The problem at this site is mixed chemistry. The target offers a helix studded with aromatic rings, but polar and charged side chains sit between them, and greasy loop residues lie at one end. A binder has to cover the apolar parts without stranding polar groups. The target is a CGGC domain-containing protein from Desulfolutivibrio, and the binder is a 69-residue minibinder. Every verdict on binding below is inferred from predicted structures; nothing was measured.

Target sequence: MAHIGILICGRYSSCAGGKCLRSMKERVGGFAQYPETEELTLVGYASCGGCPGGNVEYAPLEMIKNGVSVIHLATGMVVGYPPCPYIRQFKEYIESAFHIPVVVGTHPIPLKYQTTHASLPFWKDMGMADLAGRLFAEDRQTMALYD

Starting binder sequence: MSELLERLVRSQAKQYGFSPEEIEEILEFIREQAKKNGGELSLFTALRFVYHLKEYGIDSDKEELFNMQ

Modelled complex:
């Protein structure tokens, strides 16, 4: 059983609950890595608190009380405009300070954003395509469900 | 300043394209600020400062950038 925590980007909180939870249920995007025999239970859902994300130091503490085993950083941190400049530091901080594995990504990259993000200079400069690898791996039909 | 925070600052600065010499300059400034603040800085404060240096340049007034929101 995996006890899932989700940290969302404060800039994209209005849609993140729907898309992140749907992707967990459907086991797509960042949730595709789990064996079908492993149950996924949501035990925490929190915001980074808005740029530069001060809640990242604190939100995992509450998730630990709920037995969190893995934290997903929501796709909005990857595909935001601009992408979150701190996402790699958030991952390393959580893994080092709390010893909790961190997966970058929840839902797949929305189909409508795939070409637009690929052409943006800051997307390339920040290496977001490399960071988002599995999130690009979904087929177009699946990605369109997250538009 | 903790070893973890120092490591995160190094990785962030490297990610942003700062040279090894610039990274040490950034770390020296952050260590001085941490001493003034009782020995530690929040992750929030450190990440914001390094990002401001990326946006405004390493030669900017570091004290101004450190206190900028």
């Amino acid at each position: 059983m995996a006890h899932i925590g989700i940290l969302i980007c404060g800039r994209y909180s209005s849609c993140a609950g729907g898309k992140c939870l749907r992707s967990m249920k459907e086991r797509v995007g960042g949730f595709a890595q789990y064996p079908e025999t492993e149950e996924l239970t949501l035990v925490g859902y929190a915001s980074c608190g808005g740029c530069p994300g001060g809640n990242v130091e604190y939100a995992p503490l509450e998730m630990i009380k709920n037995g969190v085993s893995v934290i997903h950083l929501a796709t909005g941190m990857v595909v935001g405009y601009p992408p979150c400049p701190y996402i790699r530091q958030f991952k390393e901080y959580i893994e080092s300070a709390f010893h909790i594995p961190v997966v970058v990504g929840t839902h797949p990259i929305p189909l409508k954003y795939q070409t637009t993000h690929a052409s943006l200079p800051f997307w390339k400069d920040m290496g977001m395509a490399d960071l988002a690898g599995r999130l690009f791996a979904e087929d177009r039909q699946t990605m369109a469900l997250y538009d | 300043m903790s070893e973890l925070l120092e490591r995160l600052v190094r990785s962030q600065a490297k990610q942003y394209g700062f040279s090894p010499e610039e990274i040490e300059e950034i770390l020296e400034f952050i260590r001085e600020q941490a001493k003034k603040n009782g020995g530690e800085l929040s992750l929030f404060t450190a990440l914001r400062f390094v990002y401001h240096l990326k946006e405004y340049g390493i030669d900017s007034d570091k004290e101004e950038l450190f206190n900028m929101q």

On the target, Tyr86, Gln89, Phe90, Glu92, Tyr93, Ser96 and Ala97 lie on helices, as does Glu57. Pro52, Pro85, Phe122 and Met126 sit in loops. The binder answers with its helix 1 (Leu4 to Tyr16) and helix 3 (Leu43 to Tyr51). The first mutant is compared with the starting design, and each later one with the running best at that point.

## Tyrosine 16 to phenylalanine

Tyr16, near the end of the binder's helix 1, hydrogen-bonds to the backbone of target Pro85. Hypothetically, would replacing tyrosine 16 with phenylalanine make this binder worse at binding the target or better?

Prediction: Better, and by a large margin. Phe16 gives up the hydrogen bond and rests against Pro85, Phe122 and Met126. Binder Gln12 now hydrogen-bonds to the Pro85 backbone instead. A likely reason is that a purely apolar ring suits these apolar neighbors better than one carrying a hydroxyl. Phe16 is carried forward.

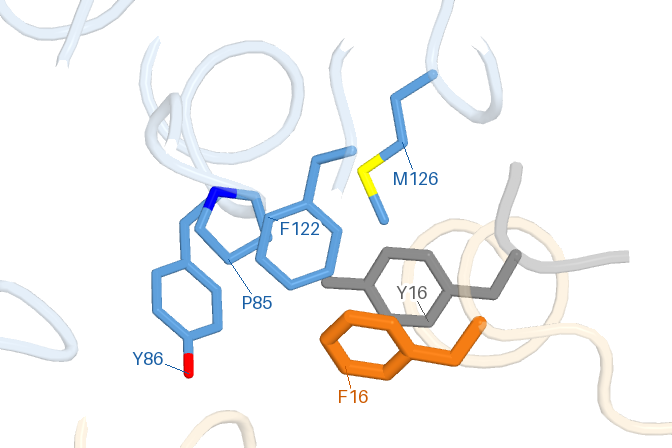
Tyrosine 16 to phenylalanine, with the old side chain in gray, the new one in orange and target residues Pro85, Tyr86, Phe122 and Met126 in blue. Each close-up shows one of several predicted models, with close polar atoms joined by dashes; the text follows the consensus of the predictions, so the two can differ.

## Glutamine 12 to leucine

One helical turn before Phe16, binder Gln12 hydrogen-bonds to the backbone of Pro85 and touches target Tyr86 and Gln89. Does replacing glutamine 12 with leucine reduce the binder's predicted affinity for the target?

Prediction: No, it raises it. Leu12 loses the hydrogen bond but keeps its contacts with Tyr86 and Gln89. Perhaps an apolar side chain is simply more at ease against the Tyr86 ring. Leu12 joins Phe16 in the running best.

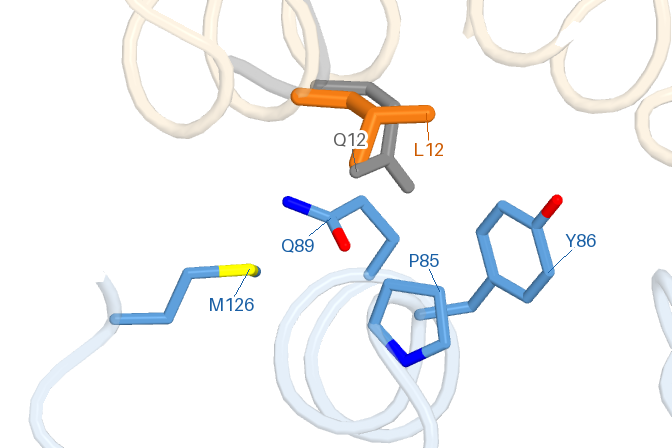
Glutamine 12 to leucine, beside target residues Pro85, Tyr86, Gln89 and Met126.

## Leucine 12 to valine

Leu12 of the binder lies against target Tyr86 and Gln89. In what direction, if any, would replacing leucine 12 with valine move predicted binding to the target?

Prediction: Downward, and far. Val12 still meets Tyr86 and Gln89, but binder Arg48 loses Pro52 and binder Tyr51 loses Tyr86. Valine is smaller and may fill the space less well, though the contacts alone don't account for so large a drop. Leu12 stays.

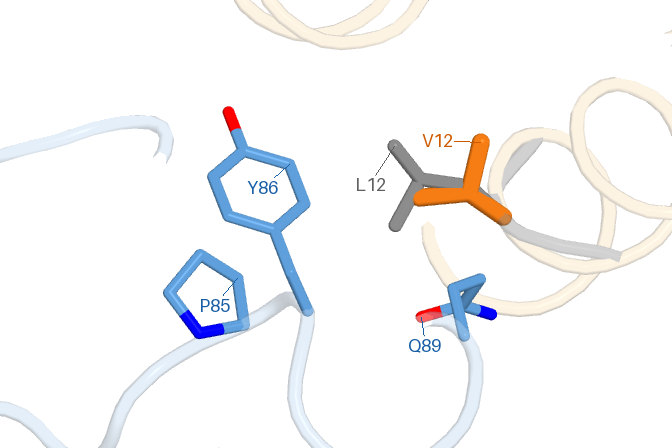
Leucine 12 to valine, beside target residues Pro85, Tyr86 and Gln89.

## Phenylalanine 44 to alanine

Phe44 opens the binder's contact along helix 3, next to Leu43. Its side chain covers target Pro52 and Gly54, while its backbone hydrogen-bonds to target Glu57. What would you expect if phenylalanine 44 were replaced with alanine and the mutant tested against the target?

Prediction: Expect stronger binding, probably. Ala44 keeps the contact with Pro52 and the backbone hydrogen bond to Glu57, losing only Gly54. The large ring may have been more bulk than this spot needs. The running best now carries Phe16, Leu12 and Ala44.

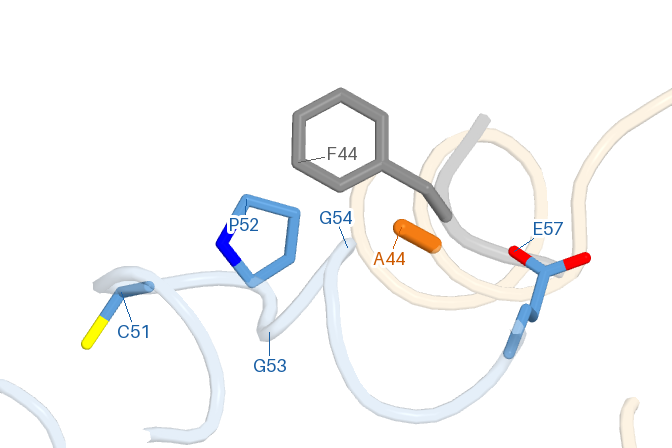
Phenylalanine 44 to alanine, beside target residues Cys51, Pro52, Gly53, Gly54 and Glu57.

## Leucine 12 to tyrosine

Leu12 still sits on target Tyr86 and Gln89. In a hypothetical where the running best acquires tyrosine in place of leucine 12, which direction would predicted binding move?

Prediction: Downward, most likely, and by a lot. Tyr12 reaches the Pro85 backbone with a hydrogen bond and keeps Tyr86 and Gln89. Its neighbors on the binder pay for it: Arg7 loses its hydrogen bond to Ser96, Gln15 loses its own to Gln89, and Leu8 no longer touches Gln89. The larger, polar-tipped side chain may disturb how helix 1 sits. The running best is unchanged.

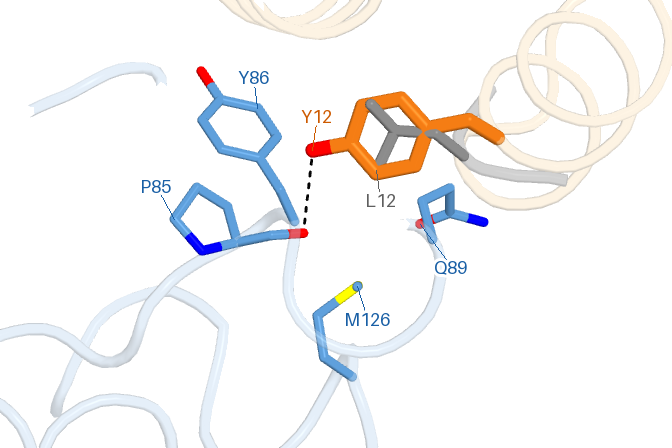
Leucine 12 to tyrosine, beside target residues Pro85, Tyr86, Gln89 and Met126.

## Leucine 43 to lysine

Leu43, at the start of the helix 3 contact, covers target Glu57 and Tyr93, and its backbone hydrogen-bonds to Glu57. Determine whether predicted binding rises after leucine 43 is replaced with lysine.

Prediction: No, it falls steeply. The model does not settle on a reliable placement for this mutant, so no new contacts can be described. Lysine's charge probably fits poorly where leucine had covered the Tyr93 ring, and the nearby acid, Glu57, is evidently not enough to compensate. Leu43 stays.

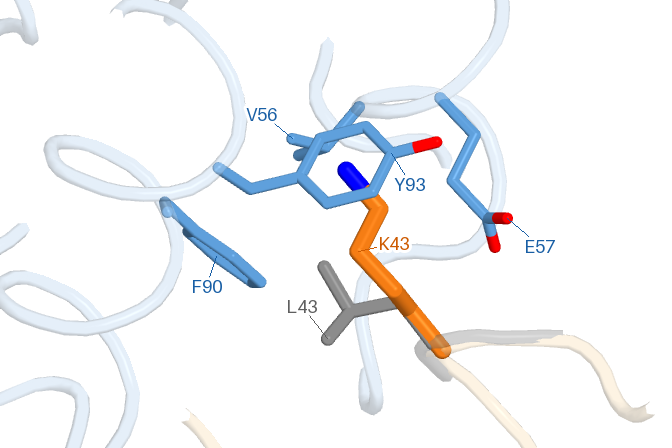
Leucine 43 to lysine, with the mutant laid onto the earlier design's pose, beside target residues Val56, Glu57, Phe90 and Tyr93.

## Arginine 48 to lysine

Arg48, on the binder's helix 3, rests against target Pro52. Hypothetically, would replacing arginine 48 with lysine make this binder worse at binding the target or better?

Prediction: Neither better nor worse. Lys48 keeps the Pro52 contact, and binder Lys54 picks up Phe122. Both side chains are long and positively charged, which probably explains the tie. Arg48 is retained.

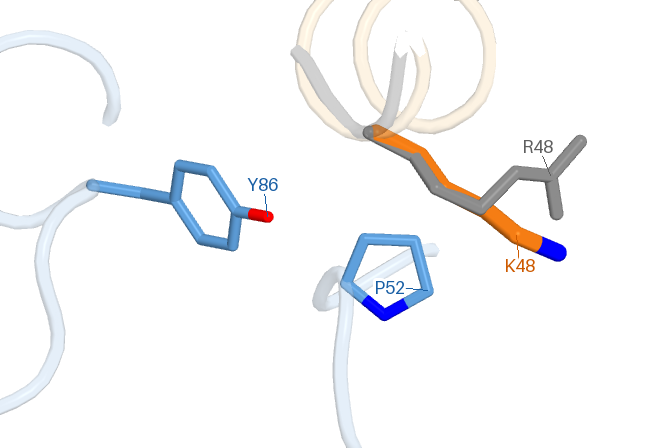
Arginine 48 to lysine, beside target residues Pro52 and Tyr86.

## Glutamate 21 to serine

Glu21 is on the binder's helix 2 and has no lasting contact with the target. Does replacing glutamate 21 with serine reduce the binder's predicted affinity for the target?

Prediction: No, it leaves it as is. Ser21 makes no lasting contact either. With the position away from the interface, a change of charge and size there has little to act on. Glu21 stays.

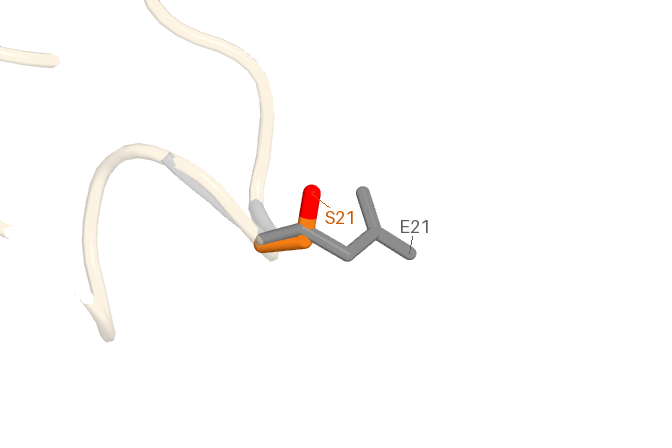
Glutamate 21 to serine, with no target residue close enough to be drawn.

## Leucine 8 to tyrosine

Leu8, in the middle of the binder's helix 1, touches target Gln89, Glu92 and Tyr93. In what direction, if any, would replacing leucine 8 with tyrosine move predicted binding to the target?

Prediction: Downward, by a large margin. The modelled complex has no dependable arrangement, so the new side chain's contacts are unknown. Tyrosine is bulkier than leucine and brings a hydroxyl, and the space here may not accommodate it. Leu8 remains.

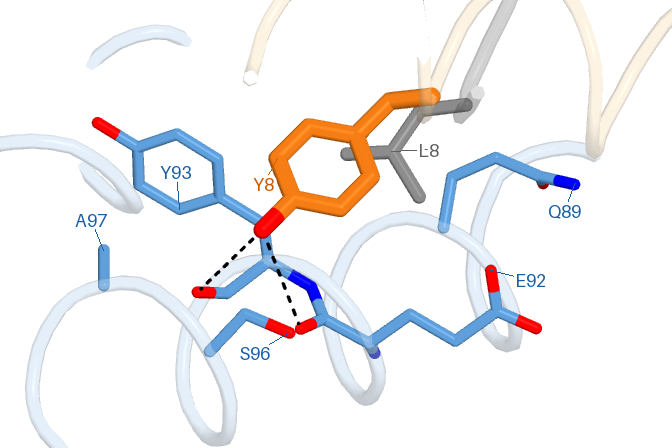
Leucine 8 to tyrosine, beside target residues Gln89, Glu92, Tyr93, Ser96 and Ala97.

## Leucine 12 to glutamine

This replacement restores the original residue at position 12, now with Ala44 in place. Leu12 touches target Tyr86 and Gln89. What would you expect if leucine 12 were replaced with glutamine and the mutant tested against the target?

Prediction: Expect roughly unchanged binding. Gln12 regains its hydrogen bond to the Pro85 backbone and keeps Tyr86 and Gln89, while binder Tyr51 loses Pro85. The hydrogen bond may offset what the apolar side chain offered. Leucine's earlier advantage therefore looks dependent on the rest of the design. Leu12 is kept.

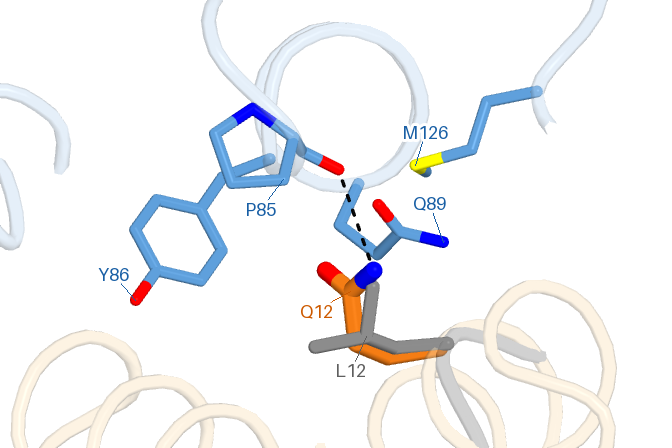
Leucine 12 to glutamine, beside target residues Pro85, Tyr86, Gln89 and Met126.

## Leucine 4 to aspartate

Leu4, near the binder's N-terminus, covers target Tyr93, Ser96 and Ala97. In a hypothetical where the running best acquires aspartate in place of leucine 4, which direction would predicted binding move?

Prediction: Downward, most likely. Asp4 still reaches all three residues and adds a hydrogen bond to Ser96, but binder Arg7 loses its salt bridge with Glu92. A negative charge is probably a poor substitute for an apolar side chain beside Tyr93 and Ala97. Leu4 stays.

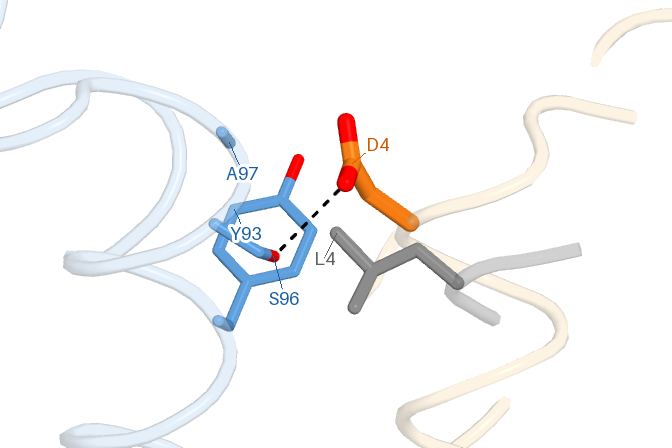
Leucine 4 to aspartate, beside target residues Tyr93, Ser96 and Ala97.

## Phenylalanine 16 to lysine

Phe16 lies against target Pro85, Phe122 and Met126. Determine whether predicted binding rises after phenylalanine 16 is replaced with lysine.

Prediction: No, it falls. Lys16 keeps only a marginal contact with Pro85 and loses Phe122 and Met126. Binder Gln15 gains a hydrogen bond to the Pro85 backbone, which does not make up the difference. A charged side chain likely has little to gain among these apolar residues. Phe16 stays.

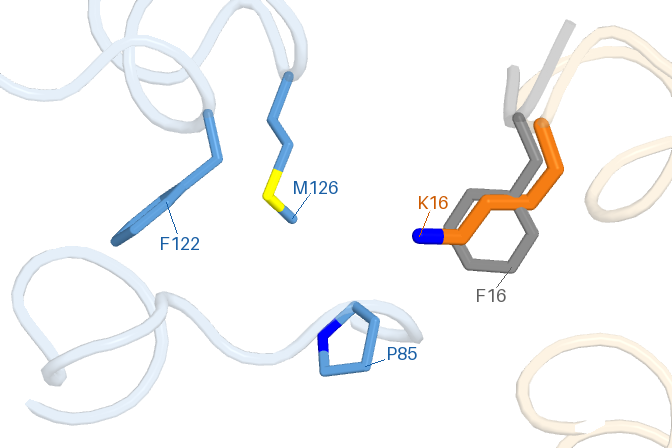
Phenylalanine 16 to lysine, beside target residues Pro85, Phe122 and Met126.

## Phenylalanine 16 to methionine

The same Phe16 contacts are in play: target Pro85, Phe122 and Met126. Hypothetically, would replacing phenylalanine 16 with methionine make this binder worse at binding the target or better?

Prediction: Neither better nor worse. Met16 touches the same three residues. It is also large and apolar, which suggests that the position does not strictly need an aromatic ring. Phe16 is retained.

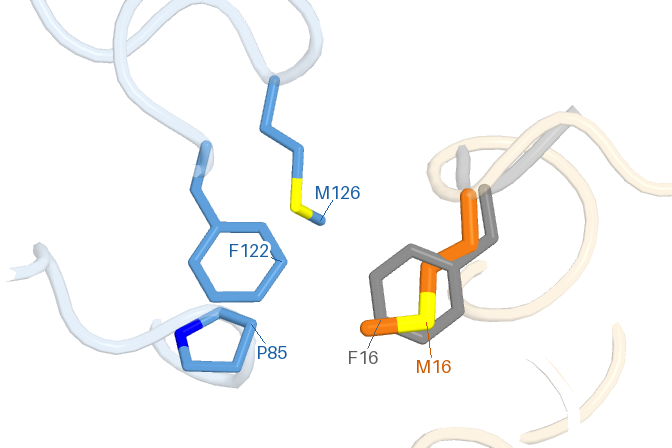
Phenylalanine 16 to methionine, beside target residues Pro85, Phe122 and Met126.

## Glutamate 55 to methionine

Glu55, on the binder's helix 3 beyond Tyr51, has no lasting contact with the target. Does replacing glutamate 55 with methionine reduce the binder's predicted affinity for the target?

Prediction: No, it leaves it as is. Met55 finds Phe122, an apolar match, but the backbone hydrogen bond from binder Ala44 to Glu57 disappears. The gain and the loss may cancel. Glu55 stays.

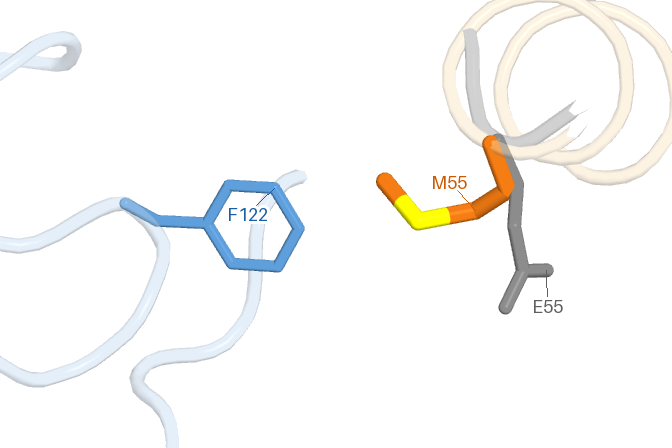
Glutamate 55 to methionine, beside target residue Phe122.

## Phenylalanine 16 to tyrosine

This replacement puts the original hydroxyl back at position 16, where Phe16 touches target Pro85, Phe122 and Met126. In what direction, if any, would replacing phenylalanine 16 with tyrosine move predicted binding to the target?

Prediction: Downward. Tyr16 keeps Phe122 and Met126 but loses Pro85, and binder Ala44 loses its backbone hydrogen bond to Glu57. Binder Leu43 and Leu47 both gain Phe90, without rescuing the result. The added polar group again seems unwelcome in apolar surroundings. Phe16 stays.

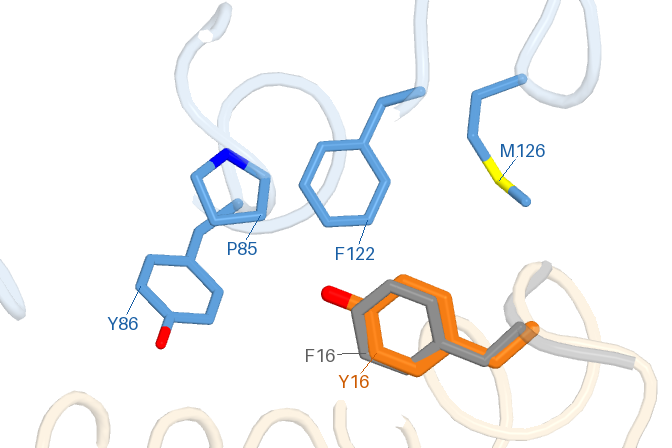
Phenylalanine 16 to tyrosine, beside target residues Pro85, Tyr86, Phe122 and Met126.

## Leucine 47 to isoleucine

Leu47, midway along the binder's helix 3 contact, touches target Tyr86 and Gln89. What would you expect if leucine 47 were replaced with isoleucine and the mutant tested against the target?

Prediction: Expect roughly unchanged binding. Ile47 keeps Tyr86 and trades Gln89 for Pro52. Several neighboring contacts vanish, including the hydrogen bond from binder Arg7 to Ser96, yet the prediction holds level. The two side chains are equally apolar and alike in size, which may be what counts. Leu47 is kept.

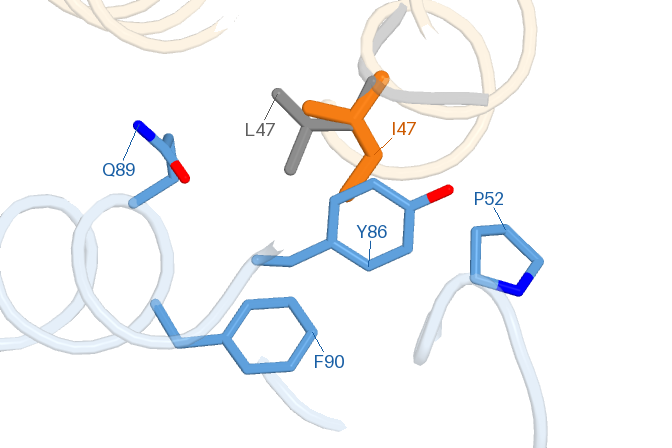
Leucine 47 to isoleucine, beside target residues Pro52, Tyr86, Gln89 and Phe90.

## Tyrosine 51 to aspartate

Tyr51, further along the binder's helix 3, covers target Pro85, Tyr86 and Phe122. In a hypothetical where the running best acquires aspartate in place of tyrosine 51, which direction would predicted binding move?

Prediction: Downward, most likely. Asp51 hydrogen-bonds to Tyr86 but loses Pro85 and Phe122. A small, charged side chain probably cannot replace the apolar cover of a broad aromatic ring. Tyr51 stays.

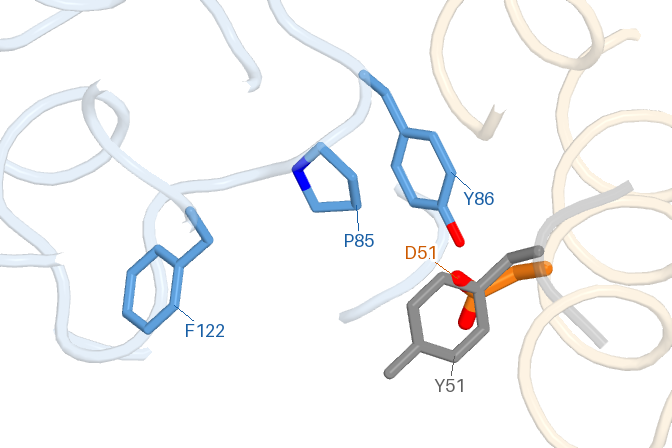
Tyrosine 51 to aspartate, beside target residues Pro85, Tyr86 and Phe122.

## Leucine 12 to phenylalanine

Leu12 touches target Tyr86 and Gln89. Determine whether predicted binding rises after leucine 12 is replaced with phenylalanine.

Prediction: No, it stays flat. Phe12 keeps both residues and adds Pro85, but binder Phe16 loses Pro85 and Tyr51 loses Tyr86. The larger ring may only be taking over surface its neighbors already covered. Leu12 stays.

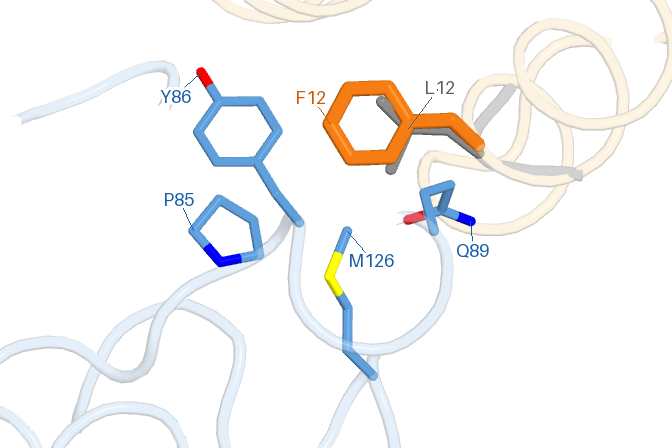
Leucine 12 to phenylalanine, beside target residues Pro85, Tyr86, Gln89 and Met126.

## The overall best, and what this target wants

The overall best is the starting design with Phe16, Leu12 and Ala44, and it is predicted to bind far better than the start.

Final binder sequence: MSELLERLVRSLAKQFGFSPEEIEEILEFIREQAKKNGGELSLATALRFVYHLKEYGIDSDKEELFNMQ

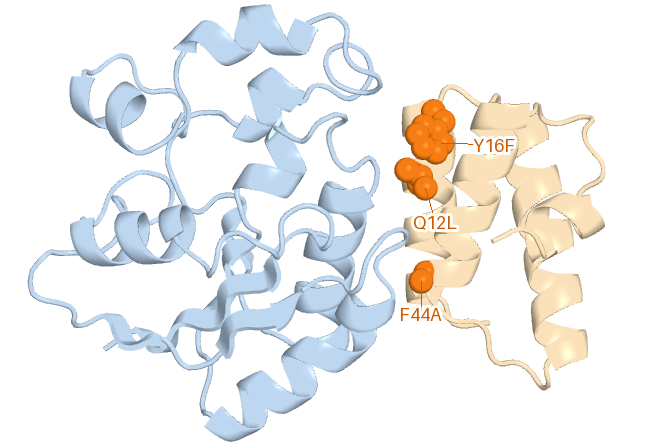
The whole final complex, with the target in pale blue, the binder in pale orange and the side chains that differ from the start as orange spheres.

On helix 1, the predictions favor apolar side chains at positions 4 and 8, facing Tyr93 and its neighbors. Aspartate at 4 and tyrosine at 8 both lose ground. Position 16 wants something large and wholly apolar against Pro85, Phe122 and Met126: phenylalanine or methionine serves, while tyrosine and lysine do worse.

Position 12 is harder to read. Leucine, glutamine and phenylalanine come out level in the latest design, yet valine and tyrosine fall far behind. Neither polarity nor size alone explains that pattern, so leucine is a sound choice rather than a rule.

On helix 3, the predictions favor leucine over lysine at 43, and alanine over phenylalanine at 44, beside Pro52. Leucine or isoleucine suits 47, either long positive side chain suits 48, and the aromatic ring of Tyr51 is worth keeping over aspartate. Positions 21 and 55 appear free to vary, at least for the single replacement tried at each.

What to avoid, then, is charge placed at the apolar contacts, and new hydrogen bonds bought by giving up apolar cover. Aspartate at 4 and at 51 each gained a hydrogen bond and was still predicted to bind less well.